The target is a DUF1801 domain-containing protein from an unclassified Pedobacter, and the sequence used may represent one domain of it. Its binding site combines strands and loops bearing aromatic, aliphatic and charged side chains.

Target sequence: MNKEVTVLLDEINHPLRAQIEELRAIILSAAPSMEENIKWNGPNYQHLDRDRVTLKVQPAKDFHLILHAGTRIRSEPIDHQTVDPGRLFTWKSNDRGILQIKNAAGFDECKAQLGGIIGRWIKATEVF

Starting binder, a 76-residue minibinder: MSERRARELEEAIRSMDPSAAFALLVKALYAGEIPLEAARRLLARHLRRKRLGERILEWLMDYMEDIAEEGRRRRQ

Predicted starting complex, target first:
């Protein structure tokens, strides 16, 4: 776990800190060579130096899990049904999906699916 | 008032990578040093100089709005 991200989360003192910690572990285990840093004012996750997951944890009320492929524009279609068969994410574009976690119960309801979704996201965006 | 601060921030972010620029602008926005529209314009200009796509910009703009609302609540 990245120490700078831990310091950031300590400073924020988010009411859902326990769920964010579980999610950090889920993300880092979802694919090999996943790394954690700070980007976009929150926890950010890179696979082979490519940004793929960012957590919006400010303001400290709820938090959002954001699946994306960084800032590059891409034209290759991604099959969202393959990545997210349970339709947990709201897909804003071809390569951007958002899941809002409003409270601990909301996290508990979906957490078992998240590792698989993230792993399939990494696979789907591997060629980008 | 805020025009001078916006010019200072534009100068400061010129050499920063987009993530660092975003963090600085968000800090200023939360503190009420610049209004939301100024923070959004400075971010948009910065990202265009770095040739970044519109889709990442959109969610950053939404993020800034949430920060501006929380900053206002805290100052009340």
């Amino acid at each position: 776990m990245n120490k700078e991200v831990t310091v950031l989360l300590d400073e924020i003192n988010h009411p859902l800190r326990a769920q964010i910690e579980e999610l950090r572990a889920i993300i880092l285990s979802a694919a090999p060579s996943m790394e954690e840093n700070i980007k976009w004012n929150g926890p950010n996750y890179q696979h082979l130096d490519r940004d793929r997951v960012t957590l919006k944890v400010q303001p400290a009320k709820d938090f959002h899990l954001i699946l994306h492929a960084g800032t590059r524009i891409r034209s290759e279609p991604i099959d969202h049904q393959t990545v997210d068969p349970g339709r947990l994410f709201t897909w804003k574009s071809n390569d951007r999906g958002i899941l809002q976690i409003k409270n601990a119960a909301g996290f508990d309801e979906c957490k078992a699916q998240l590792g698989g979704i993230i792993g399939r996201w990494i696979k789907a965006t591997e060629v980008f | 008032m805020s025009e001078r601060r916006a010019r200072e921030l534009e100068e400061a972010i010129r050499s920063m990578d987009p993530s660092a620029a975003f963090a600085l602008l968000v800090k200023a926005l939360y503190a009420g040093e610049i209004p939301l529209e100024a923070a959004r314009r400075l971010l948009a200009r910065h990202l265009r100089r770095k040739r970044l796509g519109e889709r990442i910009l959109e969610w950053l703009m939404d993020y800034m709005e949430d920060i501006a609302e929380e900053g206002r609540r805290r100052r009340q």

All structures and outcomes here were computed, and remain unverified by measurement. Each candidate was made by mutating the incumbent, the best binder so far, and was compared with it.

## Candidate 1

Mutating arginine 45 to glutamate left predicted affinity essentially unchanged. This position in binder helix 3 made no persistent target contact with either charge. A few contacts elsewhere lapsed, including that of binder Ile56 with target Thr71, at no evident cost. The starting design remained the incumbent.

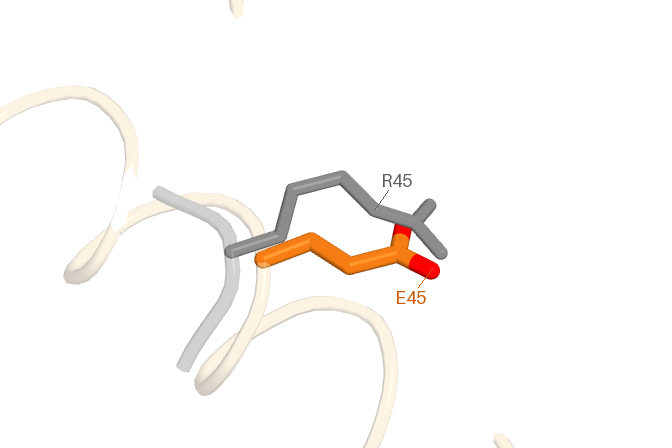
Arginine 45 to glutamate, with the old side chain gray and the new one orange; target residues, blue in these close-ups, are too distant to appear here. Throughout, dashed lines are the polar contacts of just the one model drawn; the discussion ignores those that don't recur across predictions.

## Candidate 2

Alanine 23 to asparagine, with leucine 57 to phenylalanine, was predicted to diminish binding. In helix 2, Ala23 had only grazed target Asn41, whereas asparagine hydrogen-bonded to its backbone. Position 57 in helix 4 engaged the target in neither form. Binder Trp59 lost its packing on target Thr54, and binder Ile67 on target Pro59, so the new bond may have come with a poorer overall fit. Neither mutation was kept.

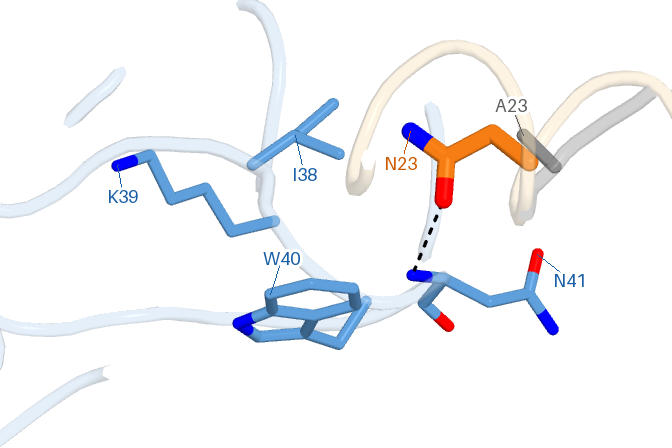
Alanine 23 to asparagine, beside target Ile38, Lys39, Trp40 and Asn41.

## Candidate 3

Predicted affinity fell sharply with alanine 23 to tyrosine and leucine 60 to isoleucine. Ala23 had lain beside target Asn41, and Leu60 in helix 4 had packed against target Trp40, but the mutant could not be placed reliably. Crowding by tyrosine or altered packing by the β-branched isoleucine could have been responsible. The pair was discarded.

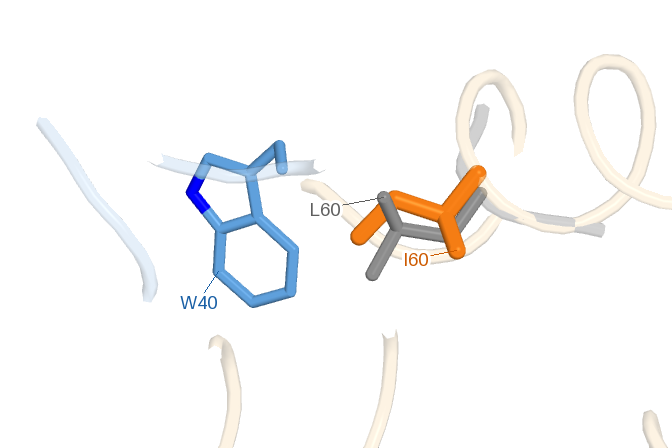
Leucine 60 to isoleucine, next to target Trp40.

## Candidate 4

Glutamate 54 to arginine made no appreciable difference to predicted binding. Neither side chain at this binder loop position held a target contact, which probably explains why reversing the charge was tolerated. The incumbent stayed.

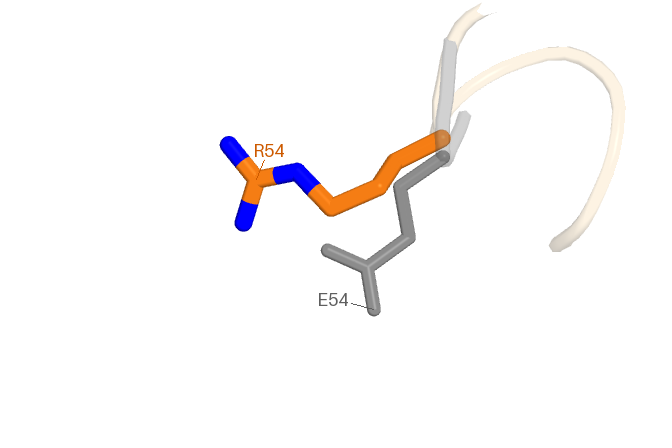
Glutamate 54 to arginine, with no target residue near enough to draw.

## Candidate 5

Combining arginine 55 to phenylalanine with alanine 68 to isoleucine decreased predicted affinity. From the binder loop, Arg55 had formed a salt bridge with target Asp95, hydrogen-bonded to the backbone of target Arg72 and packed on target Ile73. Phenylalanine, lacking charge and side-chain donors, only brushed this region. Position 68 in helix 4 stayed off the interface, but its neighbor Ile67 lost contact with target Gln58 and Pro59. Either mutation could have contributed, and neither was retained.

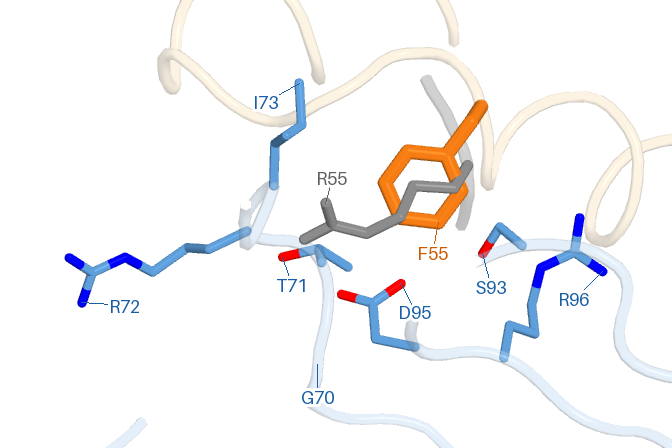
Arginine 55 to phenylalanine, near target Thr71, Arg72, Ile73, Asp95 and Arg96.

## Candidate 6

With glutamate 58 to lysine, predicted affinity held steady. The mutation, in helix 4, removed a salt bridge to target Arg96, while binder Tyr63 gained a hydrogen bond to target Asn41. The bridge was perhaps worth little, or its loss was offset. Glu58 was kept.

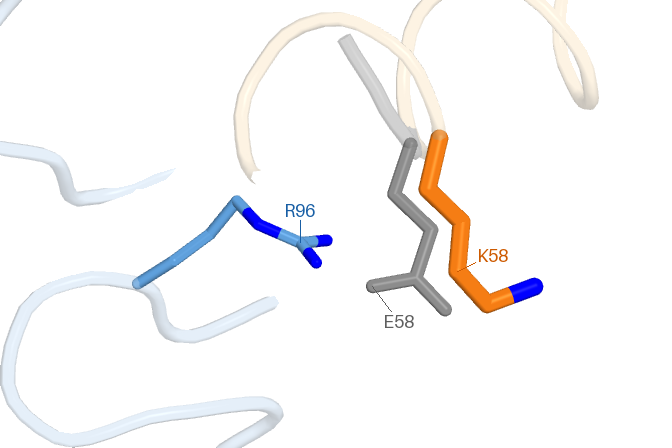
Glutamate 58 to lysine, opposite target Arg96.

## Candidate 7

Proline 18 to valine and leucine 60 to tyrosine together were predicted to diminish binding greatly. Both original residues had packed on target Trp40, from helices 2 and 4 respectively, and the mutant had no dependable bound arrangement. As in candidate 3, replacing Leu60 accompanied a large loss, suggesting a close fit around that tryptophan, although a second mutation was present each time. The incumbent was unchanged.

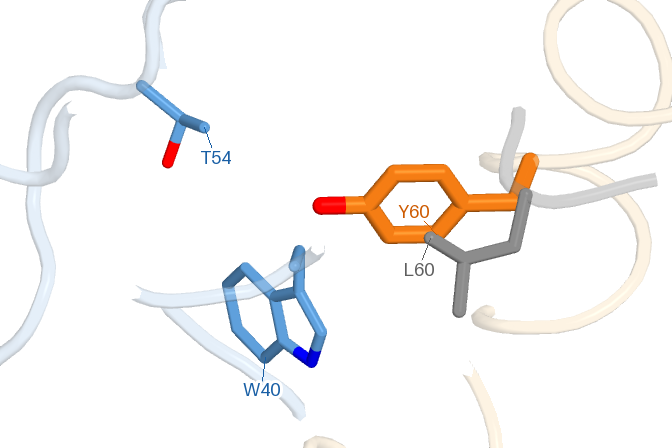
Leucine 60 to tyrosine, near target Trp40 and Thr54.

## Candidate 8

Predicted affinity decreased on mutating serine 19 to tyrosine and phenylalanine 22 to tyrosine, both in helix 2. Tyr19 still packed on target Lys39 and Trp40, but traded serine's hydrogen bond to the Trp40 backbone for one to Lys39. Tyr22 preserved the packing on target Trp40 and Asn41. Binder Glu58 and Ile67 lost their target contacts, hinting that the added bulk shifted helix 4. Both mutations were dropped.

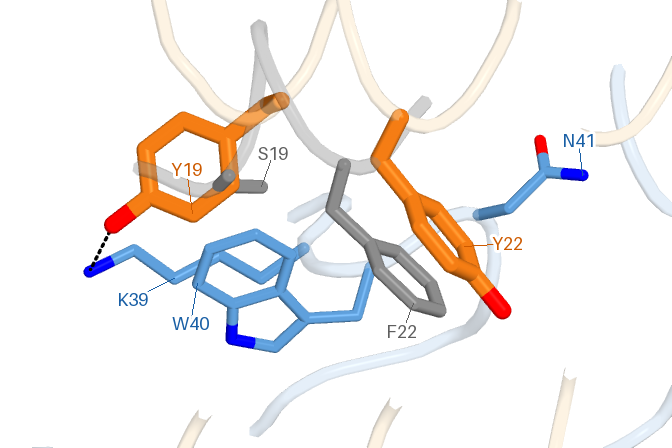
Serine 19 to tyrosine and phenylalanine 22 to tyrosine, against target Lys39, Trp40 and Asn41.

## Candidate 9

Tryptophan 59 to arginine, with aspartate 66 to tyrosine, produced a large drop in predicted affinity. In helix 4, Trp59 had lain against target Trp40, Thr54, Ile66 and Arg96, while Asp66 had formed a salt bridge with target Lys56. No credible complex emerged for the mutant. Putting a positive charge in a largely hydrophobic patch and removing a charge pair were both plausible causes. The candidate was set aside.

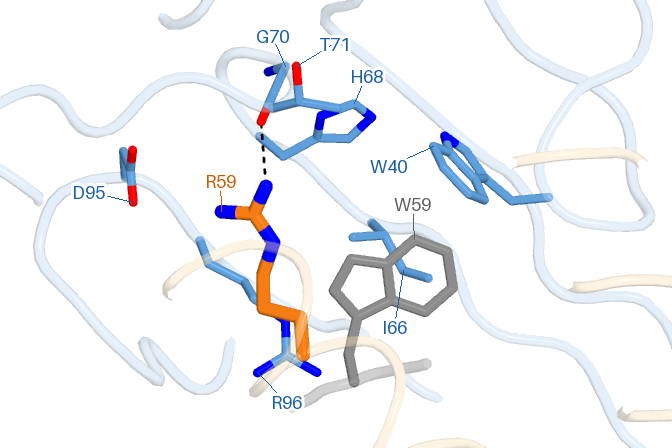
Tryptophan 59 to arginine, among target residues including Trp40, Ile66, His68 and Arg96.

## Candidate 10

Valine 26 to leucine, with glutamate 54 to arginine, was predicted to boost binding. Val26 in helix 2 had scarcely reached target Asn41; the longer leucine packed against it, and binder Tyr63 gained a hydrogen bond to the same residue. Arg54 again held no contact and had been neutral alone, making leucine the likely source of the gain. This candidate became the incumbent, carrying both mutations forward.

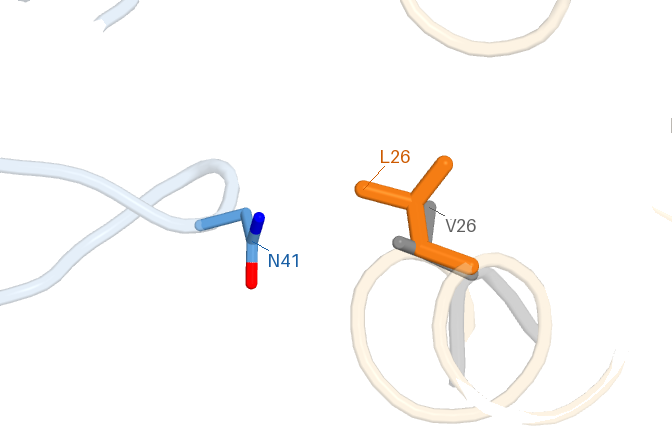
Valine 26 to leucine, beside target Asn41.

## Candidate 11

Arginine 55 to aspartate and isoleucine 56 to serine left predicted binding about level. Asp55 gave up arginine's contacts and placed a negative charge near target Asp95. At the start of helix 4, Ser56 lost isoleucine's packing on target Trp40 and Thr71, only skimming Gly70 and Thr71. These contacts did not explain the neutral result, which suggested that Arg55 was dispensable in this setting. The incumbent stood.

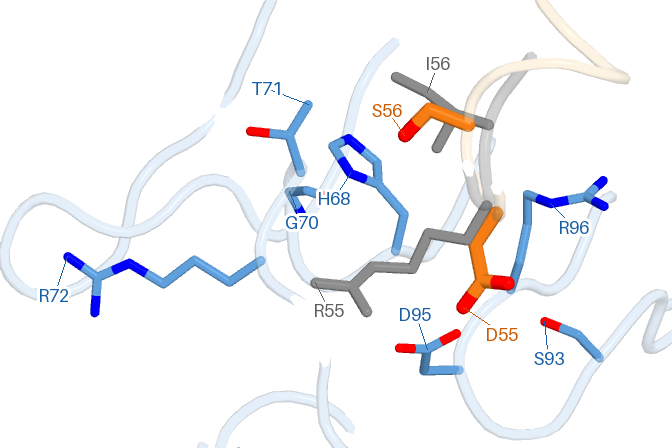
Arginine 55 to aspartate and isoleucine 56 to serine, near target Gly70, Thr71, Asp95 and Arg96.

## Candidate 12

A steep decrease in predicted affinity followed arginine 55 to lysine and tyrosine 63 to isoleucine. Lysine preserved the salt bridge to target Asp95 and the hydrogen bond to the target Arg72 backbone. In helix 4, Ile63 still packed on target Lys56 but lost tyrosine's hydrogen bonds to target Asn41 and its packing on Asn41 and Gln58. Because position 55 had tolerated a harsher change, losing the tyrosine was the likelier cause, though it was not tested alone. Neither mutation was adopted.

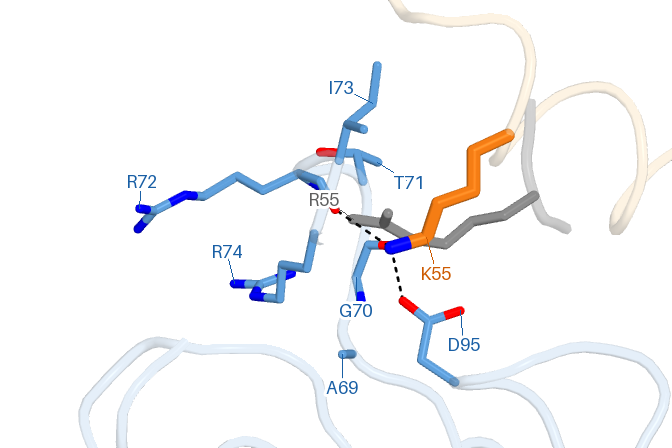
Arginine 55 to lysine, near target Gly70, Arg72, Ile73 and Asp95.

## Candidate 13

Alanine 23 to asparagine, this time alone, was predicted to diminish binding. Where alanine had made only glancing contact, asparagine packed on target Asn41 and hydrogen-bonded to its backbone. The added contacts did not account for the decline; the space may simply have been too tight for a larger side chain. Ala23 was retained.

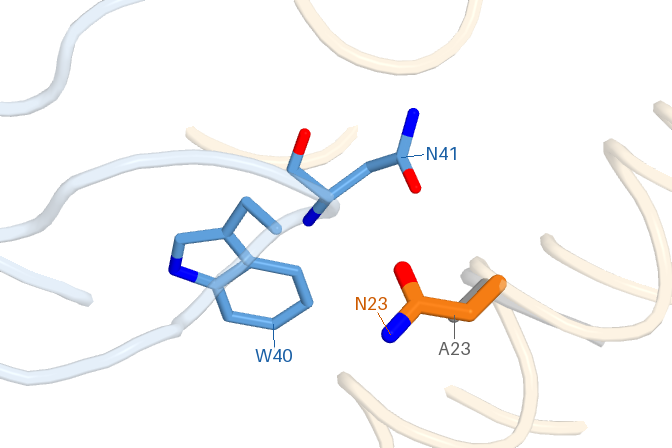
Alanine 23 to asparagine, next to target Trp40 and Asn41.

## Candidate 14

Mutating alanine 23 to leucine and tyrosine 63 to phenylalanine decreased predicted affinity severely. The mutant could not be positioned with confidence. Phenylalanine lacked the hydroxyl with which Tyr63 had hydrogen-bonded to target Asn41, while leucine added bulk beside that same residue. Both explanations agreed with earlier candidates and could not be separated. The pair was rejected.

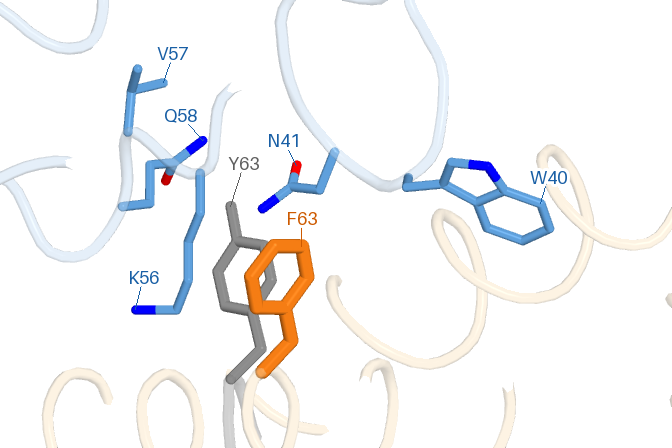
Tyrosine 63 to phenylalanine, near target Trp40, Asn41, Lys56, Val57 and Gln58.

## Candidate 15

Isoleucine 56 to phenylalanine increased predicted affinity. The ring kept isoleucine's packing on target Trp40 and Thr71 and also reached target His68. Its broader surface apparently suited this partly aromatic patch, outweighing the lost packing of binder Arg55 on target Asp95 and of binder Trp59 on target Thr54. This candidate became the incumbent.

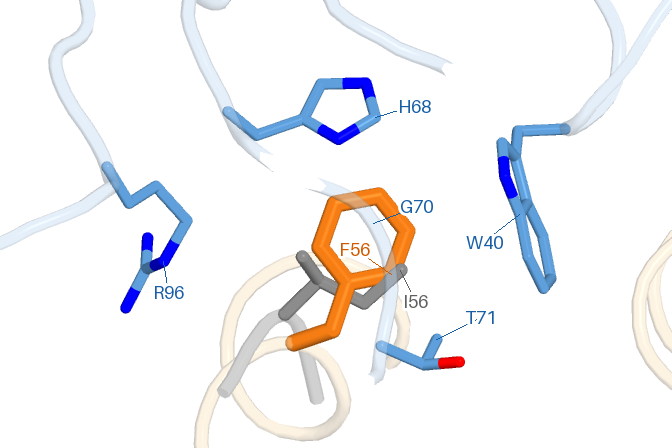
Isoleucine 56 to phenylalanine, among target Trp40, His68, Gly70, Thr71 and Arg96.

## Candidate 16

Phenylalanine 56 to glycine was predicted to diminish binding. Packing from this position on target Trp40, His68 and Thr71 disappeared, and glycine may also have loosened the start of helix 4. Since serine had earlier matched isoleucine, albeit alongside another mutation, the benefit seemed to come from the ring more than from size in general. Phe56 was kept.

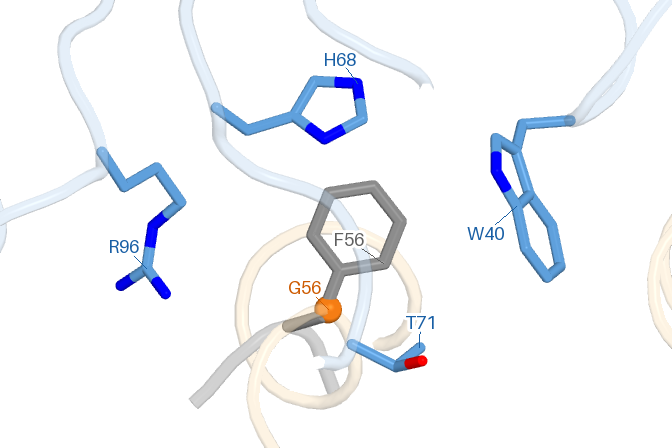
Phenylalanine 56 to glycine, facing target Trp40, His68, Thr71 and Arg96.

## Candidate 17

Leucine 57 to phenylalanine had little effect on predicted affinity. Neither residue held a target contact, although binder Phe56 gained packing on target Gly70 and binder Trp59 regained it on target Thr54. This neutrality further implicated Asn23 in the decline of candidate 2. The incumbent was not replaced.

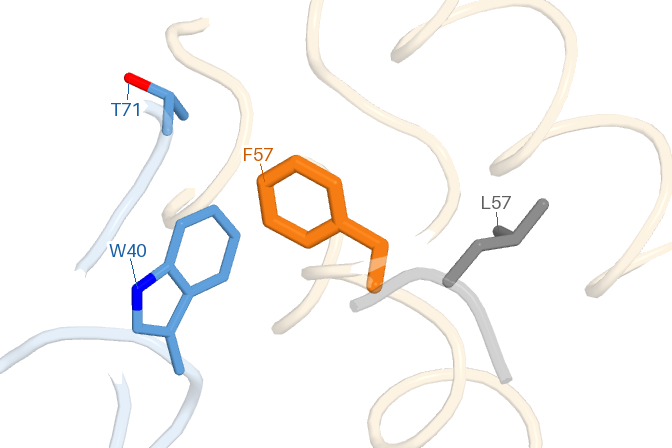
Leucine 57 to phenylalanine, with target Trp40 and Thr71 nearby.

## The final design and the target's preferences

Candidate 15 was the best overall, carrying valine 26 to leucine, glutamate 54 to arginine and isoleucine 56 to phenylalanine. Its interface was modelled with confidence, and its predicted affinity was far above that of the starting design.

Final binder sequence: MSERRARELEEAIRSMDPSAAFALLLKALYAGEIPLEAARRLLARHLRRKRLGRRFLEWLMDYMEDIAEEGRRRRQ

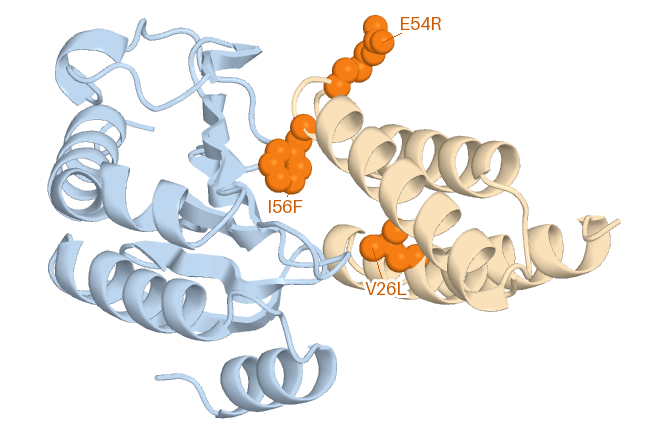
The final complex, with the target pale blue, the binder pale orange and side chains that differ from the start shown as orange spheres.

The predictions favored enclosing target Trp40 with binder Pro18, Phe22, Trp59 and Leu60, plus an aromatic ring at position 56 that also reached target His68 and Thr71. Binder Ser19 added a hydrogen bond to the Trp40 backbone. Around target Asn41, they favored leucine at binder position 26, a hydrogen-bonding tyrosine at 63 and a small alanine at 23. Farther along helix 4, binder Asp66 paired with target Lys56, and binder Ile67 packed on target Gln58 and Pro59. Support for keeping binder positions 18, 19, 22, 59, 60, 63 and 66 came only from paired mutations.

Charge appeared to matter less at binder positions 45, 54, 55 and 58, each of which tolerated a reversal. The predictions argued against enlarging Ala23, even to gain a hydrogen bond, and against stripping the ring from position 56, removing Tyr63 or disturbing the hydrophobic residues around target Trp40.